How can a binder grip a surface where greasy side chains lie among charged ones? This site on a J domain-containing protein from Gammaproteobacteria poses that problem: covering hydrocarbon is generally favorable, but taking water from a charge is costly unless a polar partner replaces it. The binder is a nanobody, with three variable loops (CDR1 to CDR3) on a framework. All structures and binding effects here are model predictions, not experimental findings.

Target sequence: MNELKGDLVAAENEINLLNSQLNYKKSTENNNLCDLDILGYEIHPSSHELRKRYKNLASIYHPDKGGSKVMMQRLNDAYEKLRRKVA

Starting nanobody: QVQLVESGGGLVQAGGSLRLSCAASGSISSYNIEGWYRQAPGKQRELVATIFNRRGLEYADSVKGRFTISRDNAKNTVYLQMNSLKPEDTAVYYCRHILEGGSDLLDYWGQGTQVTVSS

The two are predicted to dock like this:
């Protein structure tokens, strides 16, 4: 009985891992996650709104203020793409 | 005002799993960036996973395929499912919420929860 419990826990851990790997693959297949989502818009904002939101987020993500280099790079990339589509 | 309460940390053997929770109290915002960061002893705090506007996802390379971030909108709670844990995952894990507060963004951090992975 105790060996079966150990096997069950190991199986549950493996199932959880496989599910995490499947979920990650699905998220990367939608890899053009909307740059609008990073800036917080459902439709393209004005250039003024976009720049203001970018500056706010850049201040938050800046490494000097406990930010993240990864998040800062992702933000910069999204902003540059959205800026080029200004309406 | 928003307060963040992390739970679910603890001691686990390598290869095991833990699920962290971050319950947020306060008003719901139309703009949300929610995430998990971690800080190991002697290291800088680093991003683990984040959700943009409840749908966009980003993961640190070191956790891709092992960790899953998700949220329960009804409970206003963000989760981090951590699988196949390694000793290198040992750290204090912090949740972070960035929300609209009028014309500005507000940046909230939780108090942190310890995760320890033994070999």
């Amino acid at each position: 009985m105790n060996e079966l419990k150990g096997d069950l826990v190991a199986a549950e851990n493996e199932i959880n891992l496989l599910n995490s790997q499947l979920n990650y693959k699905k998220s990367t297949e939608n890899n053009n996650l909307c740059d609008l989502d990073i800036l917080g818009y459902e439709i393209h904002p004005s250039s003024h709104e976009l720049r203001k939101r970018y500056k706010n987020l850049a201040s938050i993500y800046h490494p000097d203020k406990g930010g993240s280099k990864v998040m800062m790079q992702r933000l910069n990339d999204a902003y540059e793409k959205l800026r080029r589509k200004v309406a | 005002q928003v307060q963040l309460v992390e739970s679910g940390g603890g001691l686990v053997q390598a290869g095991g799993s833990l699920r962290l929770s971050c319950a947020a109290s306060g008003s719901i915002s139309s703009y949300n960036i929610e995430g998990w960061y971690r800080q190991a002893p002697g290291k800088q705090r680093e991003l683990v996973a984040t959700i943009f506007n409840r749908r966009g996802l980003e993961y640190a390379d070191s956790v891709k395929g092992r960790f899953t971030i998700s949220r329960d909108n009804a409970k206003n709670t963000v989760y981090l499912q951590m699988n196949s844990l390694k000793p290198e995952d040992t750290a204090v894990y912090y949740c972070r919420h960035i929300l609209e507060g009028g014309s500005d963004l507000l940046d909230y951090w939780g108090q942190g929860t310890q995760v320890t992975v033994s070999s």

Numbering runs sequentially along each chain, without an antibody scheme. Edits always alter the nanobody, and each mutant is made from and compared with the template, the best design so far.

## Mutant 1

What do Y31I in CDR1 and E58I in CDR2 do together?

Result: The pair comes out ahead in the prediction and becomes the template. E58 only grazes target V70 and R74, whereas I58 rests against L33 and R74, plausibly a better hydrophobic fit. I31 keeps target G40 and R53 but gives up tyrosine's other contacts, including a hydrogen bond to the I38 backbone. Neither edit is tested alone.

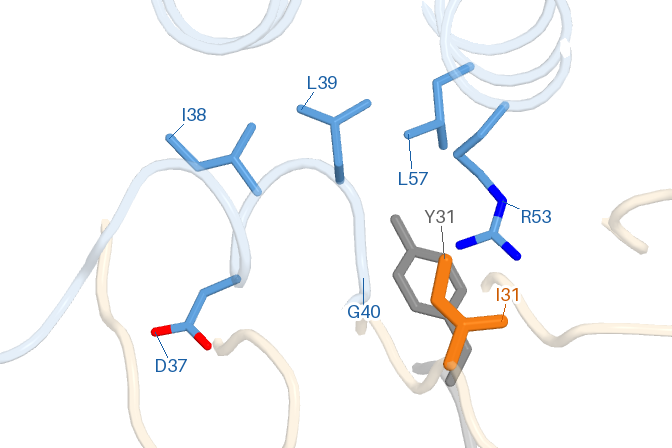
Y31I near target I38, G40 and R53, with the old side chain gray, the new one orange and target residues blue. The close-ups each come from a single predicted structure, whose polar contacts are dashed; the discussion ignores those that don't recur across predictions.

## Mutant 2

How does N53S in CDR2 fare with I98L and D107Y in CDR3?

Result: It falls far behind in the prediction. Position 53 loses its faint target contacts, but L98 still meets target I60 and Y61, and Y107 still meets I60. These contacts do not explain so large a drop.

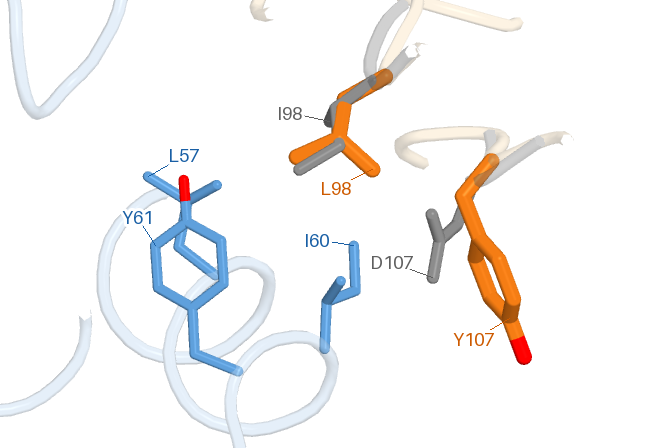
I98L and D107Y beside target L57, I60 and Y61.

## Mutant 3

What about T50E and R55N in CDR2, plus L105Y in CDR3?

Result: The prediction puts this mutant far behind, with no reliable placement on the target. In the template, T50 touches target M71, R55 pairs with D37, and L105 lies against R53, N56, L57 and I60. A charge beside methionine or a bulky ring against that helix may fit poorly.

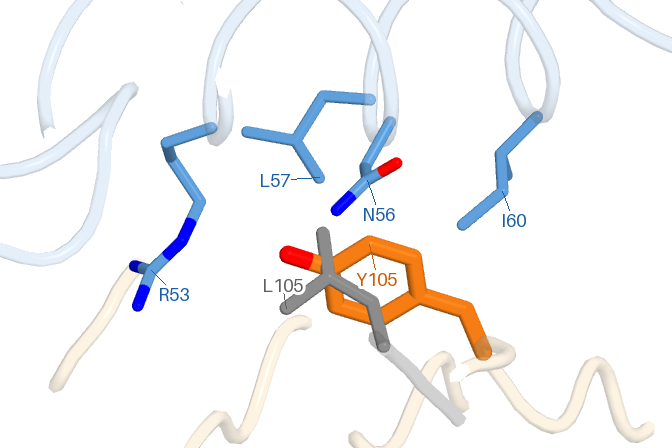
L105Y with target R53, N56, L57 and I60.

## Mutant 4

Does G56S alone, in CDR2, make a difference?

Result: It comes out about level in the prediction, so the template stays. Glycine skims target N32 and L33, while serine hydrogen-bonds to D37. Contacts lost elsewhere, with target N16 and L33, may offset that gain.

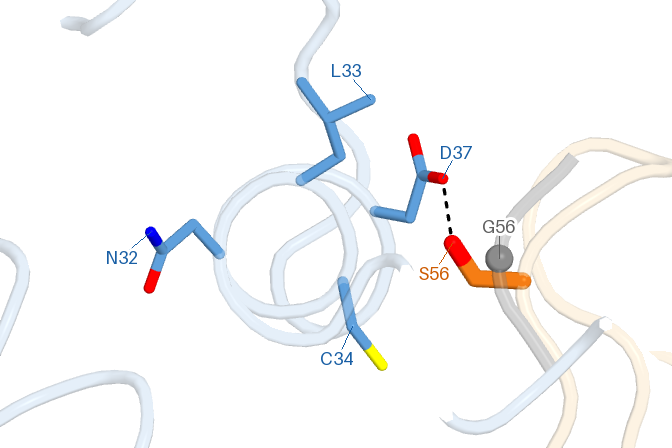
G56S near target N32, L33 and D37.

## Mutant 5

What follows from G56I and I58K in CDR2 with D104N in CDR3?

Result: The trio lands far behind in the prediction, and its bound position is uncertain. Lysine brings charge where I58 meets target L33 and R74, possibly repelling the arginine. Positions 56 and 104 have only marginal contacts beforehand, though their edits may contribute.

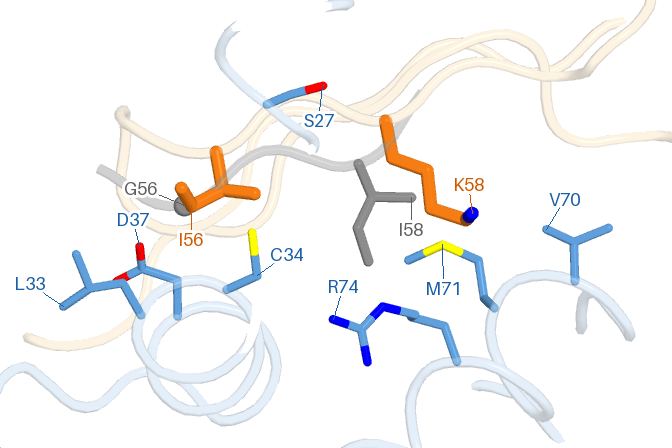
I58K and G56I with target L33, D37 and R74.

## Mutant 6

How do G56R, I58Y and D104W fare at those same positions?

Result: They come out behind in the prediction. R56 forms a salt bridge with target D37, Y58 adds V70, and W104 scarcely reaches N56. However, framework L47 loses target V70, and hydrogen bonds to target N13 and N16 disappear, suggesting that the larger side chains shift the binder.

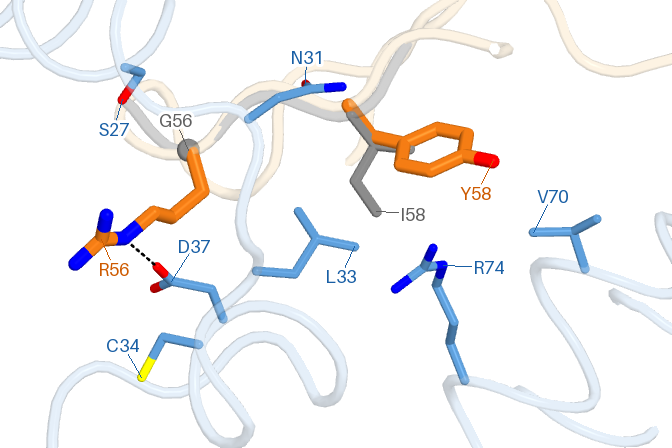
I58Y and G56R near target D37, V70 and R74, with the old binder laid onto the new pose.

## Mutant 7

What happens when CDR3 takes R96K, L105H and D107T?

Result: This mutant trails far behind in the prediction, without a dependable pose. All three original residues contact target I60, R96 through a hydrogen bond to its backbone. Shorter lysine might miss that bond, and polar histidine may suit the patch less than leucine.

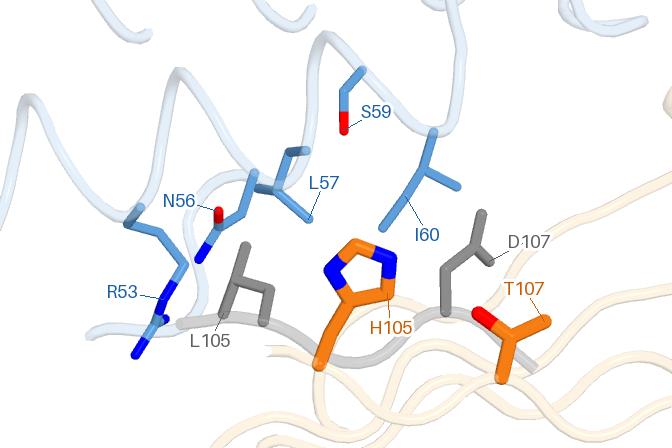
L105H and D107T with target N56, L57 and I60.

## Mutant 8

Where do N53Q and R55G in CDR2, with D104S in CDR3, leave the design?

Result: Ahead in the prediction, and all three carry forward. R55's salt bridge to target D37 disappears, and the new residues make little contact themselves. Yet binder R54 gains a backbone hydrogen bond to D37, and I58 reaches target M71. Glycine may let the loop settle differently, though its effect is not isolated.

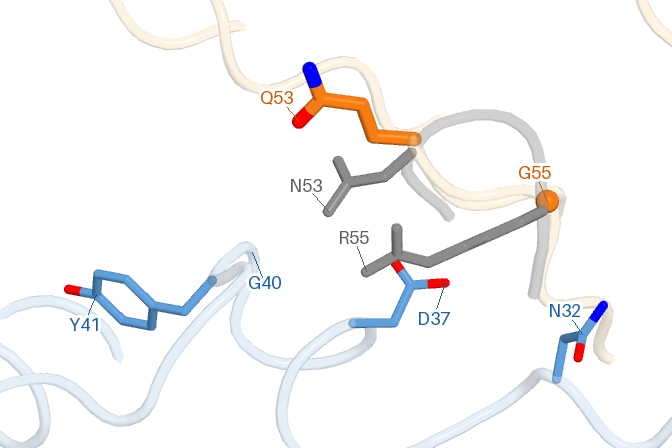
R55G and N53Q near target D37, G40 and Y41.

## Mutant 9

What is the effect of I31L in CDR1 with I98K in CDR3?

Result: The pair ends far behind in the prediction, with no trustworthy complex. In the template, I31 touches target R53, and I98 sits against I60 and Y61. Placing lysine's charge on that hydrophobic patch is a plausible cost.

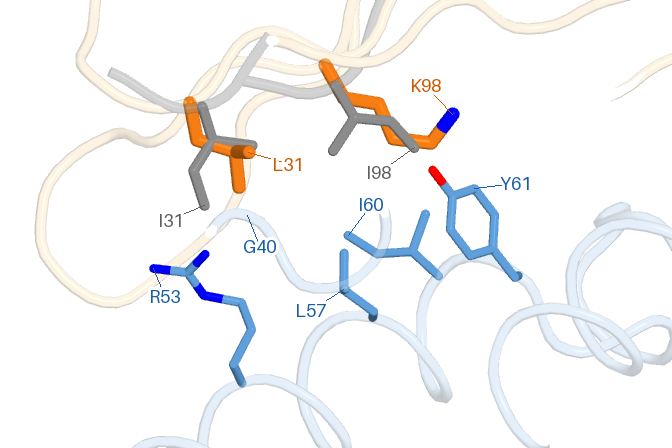
I98K and I31L with target R53, I60 and Y61.

## Mutant 10

How does G56P in CDR2 combine with D107Y in CDR3?

Result: The prediction places it behind. Proline touches target N32 and L33, but the backbone hydrogen bonds from binder positions 54 and 56 to D37 vanish. Its rigid ring and missing amide hydrogen could explain that. Y107, like the aspartate, contacts target I60.

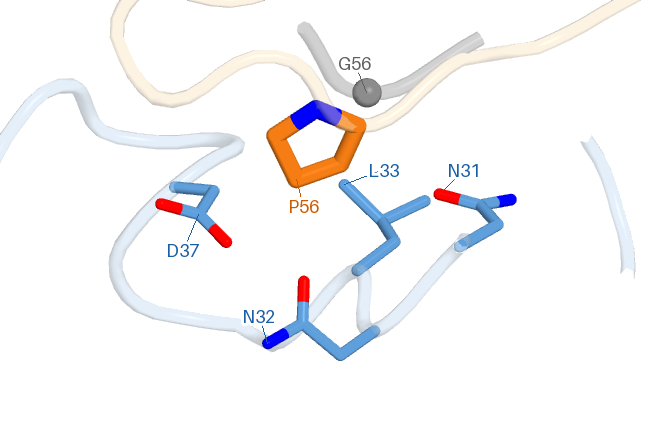
G56P beside target N32, L33 and D37.

## Mutant 11

What comes of I33Q in CDR1 with R54Y and I58K in CDR2?

Result: They finish behind in the prediction. Q33 turns a faint contact with target Y61 into a hydrogen bond. Y54 keeps the backbone bond to target D37 but forfeits a salt bridge with E42, while K58 loses M71 and R74. CDR3 also sheds packing against target I60 and Y61, so the losses apparently outweigh the gains.

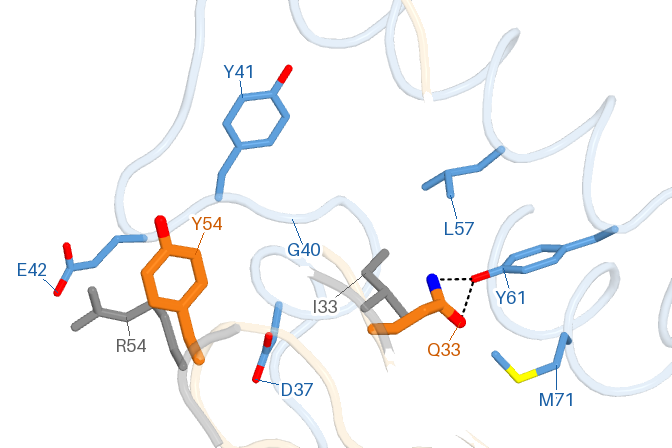
R54Y and I33Q near target D37, E42 and Y61.

## Mutant 12

And G56R in CDR2 together with I98K in CDR3?

Result: Far behind in the prediction, with no convincing pose. Arginine could crowd the spot where G56's backbone bonds to target D37, and lysine again replaces a hydrophobic partner of I60 and Y61. Either edit could be responsible.

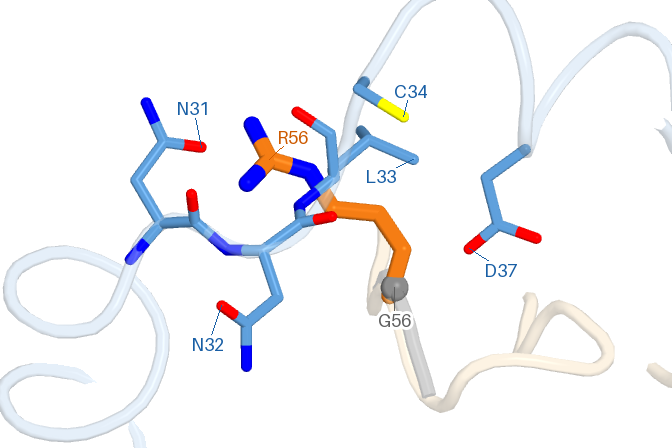
G56R near target L33 and D37, with the mutant laid onto the earlier design's pose.

## Mutant 13

Does trimming one carbon from CDR2 with I58V matter?

Result: The prediction is essentially unchanged, and I58 stays. Valine retains target R74 but loses L33 and M71, suggesting that isoleucine's extra reach adds little.

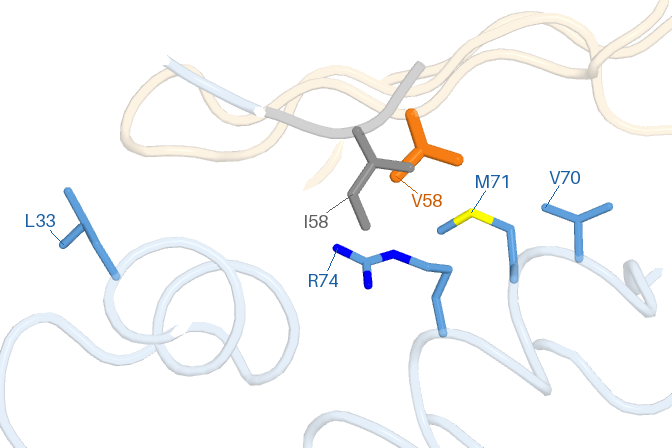
I58V beside target L33, M71 and R74.

## Mutant 14

What if CDR2 receives G55R, L57I and I58E?

Result: This mutant comes out behind in the prediction. R55 and E58 form salt bridges with target D37 and R74 respectively, and I57 gains a backbone bond to N31. Position 58 loses target L33 and M71, and binder R54 loses its backbone bond to D37. The charge pairs seem not to repay those losses.

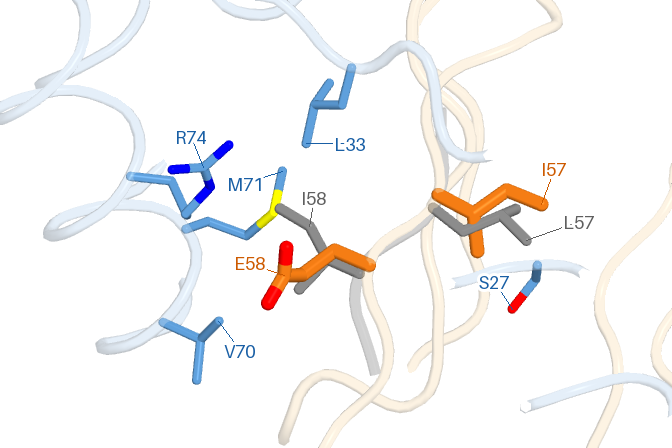
I58E and L57I near target L33, M71 and R74.

## Mutant 15

How does S103N in CDR3 compare?

Result: It roughly ties in the prediction and is not kept. Both side chains merely brush target K52 and N56, consistent with a peripheral position.

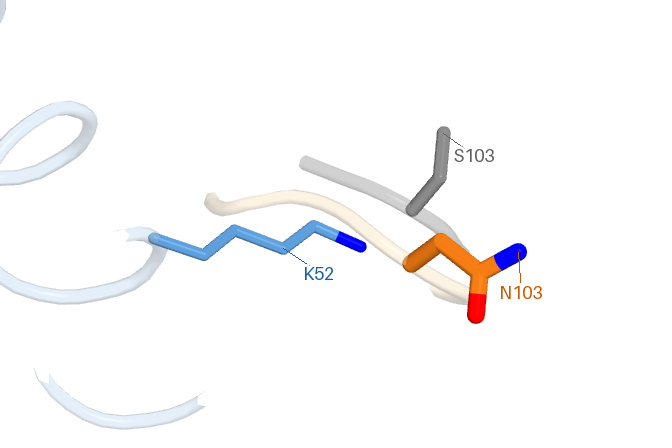
S103N beside target K52.

## Mutant 16

What does G56S do in the present CDR2 loop?

Result: It comes out ahead in the prediction and is kept. Serine preserves glycine's backbone hydrogen bond to target D37 and adds a side-chain bond and packing there, although contacts with target L33 and Y24 lapse elsewhere. The same edit is neutral in mutant 4, so mutant 8's edits probably position the loop to use it.

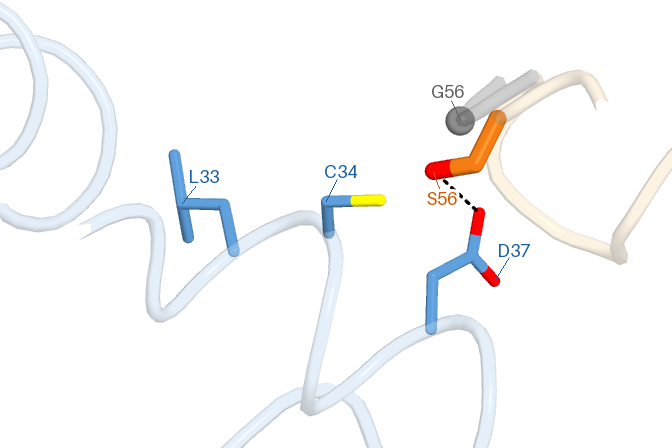
G56S with target L33, C34 and D37.

## What does this target want?

The best design is mutant 16, far ahead of the start in the prediction. It carries Y31I, N53Q, R55G, G56S, E58I and D104S.

Final nanobody: QVQLVESGGGLVQAGGSLRLSCAASGSISSINIEGWYRQAPGKQRELVATIFQRGSLIYADSVKGRFTISRDNAKNTVYLQMNSLKPEDTAVYYCRHILEGGSSLLDYWGQGTQVTVSS

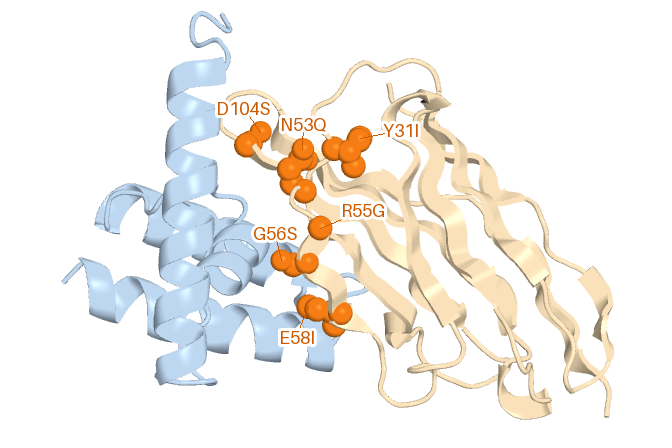
The final complex, with the target pale blue, the binder pale orange and side chains that differ from the start as orange spheres.

The predictions favor a CDR2 loop that holds target D37 through backbone hydrogen bonds from positions 53 to 56, with glycine at 55 and a small hydroxyl side chain at 56. Nearby, uncharged binder residues L47, T50, F52 and I58 cover target M71. Position 58 appears to suit a branched hydrophobic side chain, with valine about as good as isoleucine.

In CDR3, they favor keeping aliphatic I98 and L105 against the target's L57, I60 and Y61 patch. Around them, binder R96 bonds to the I60 backbone, D107 rests against I60, and E100 pairs with target R53.

Mutants with lysine at 58 or 98, polar aromatic rings at 105, or proline or bulky residues at 56 all fall behind, though always with other edits present. The predictions argue for avoiding these, and against adding salt bridges at the expense of packing and backbone hydrogen bonds.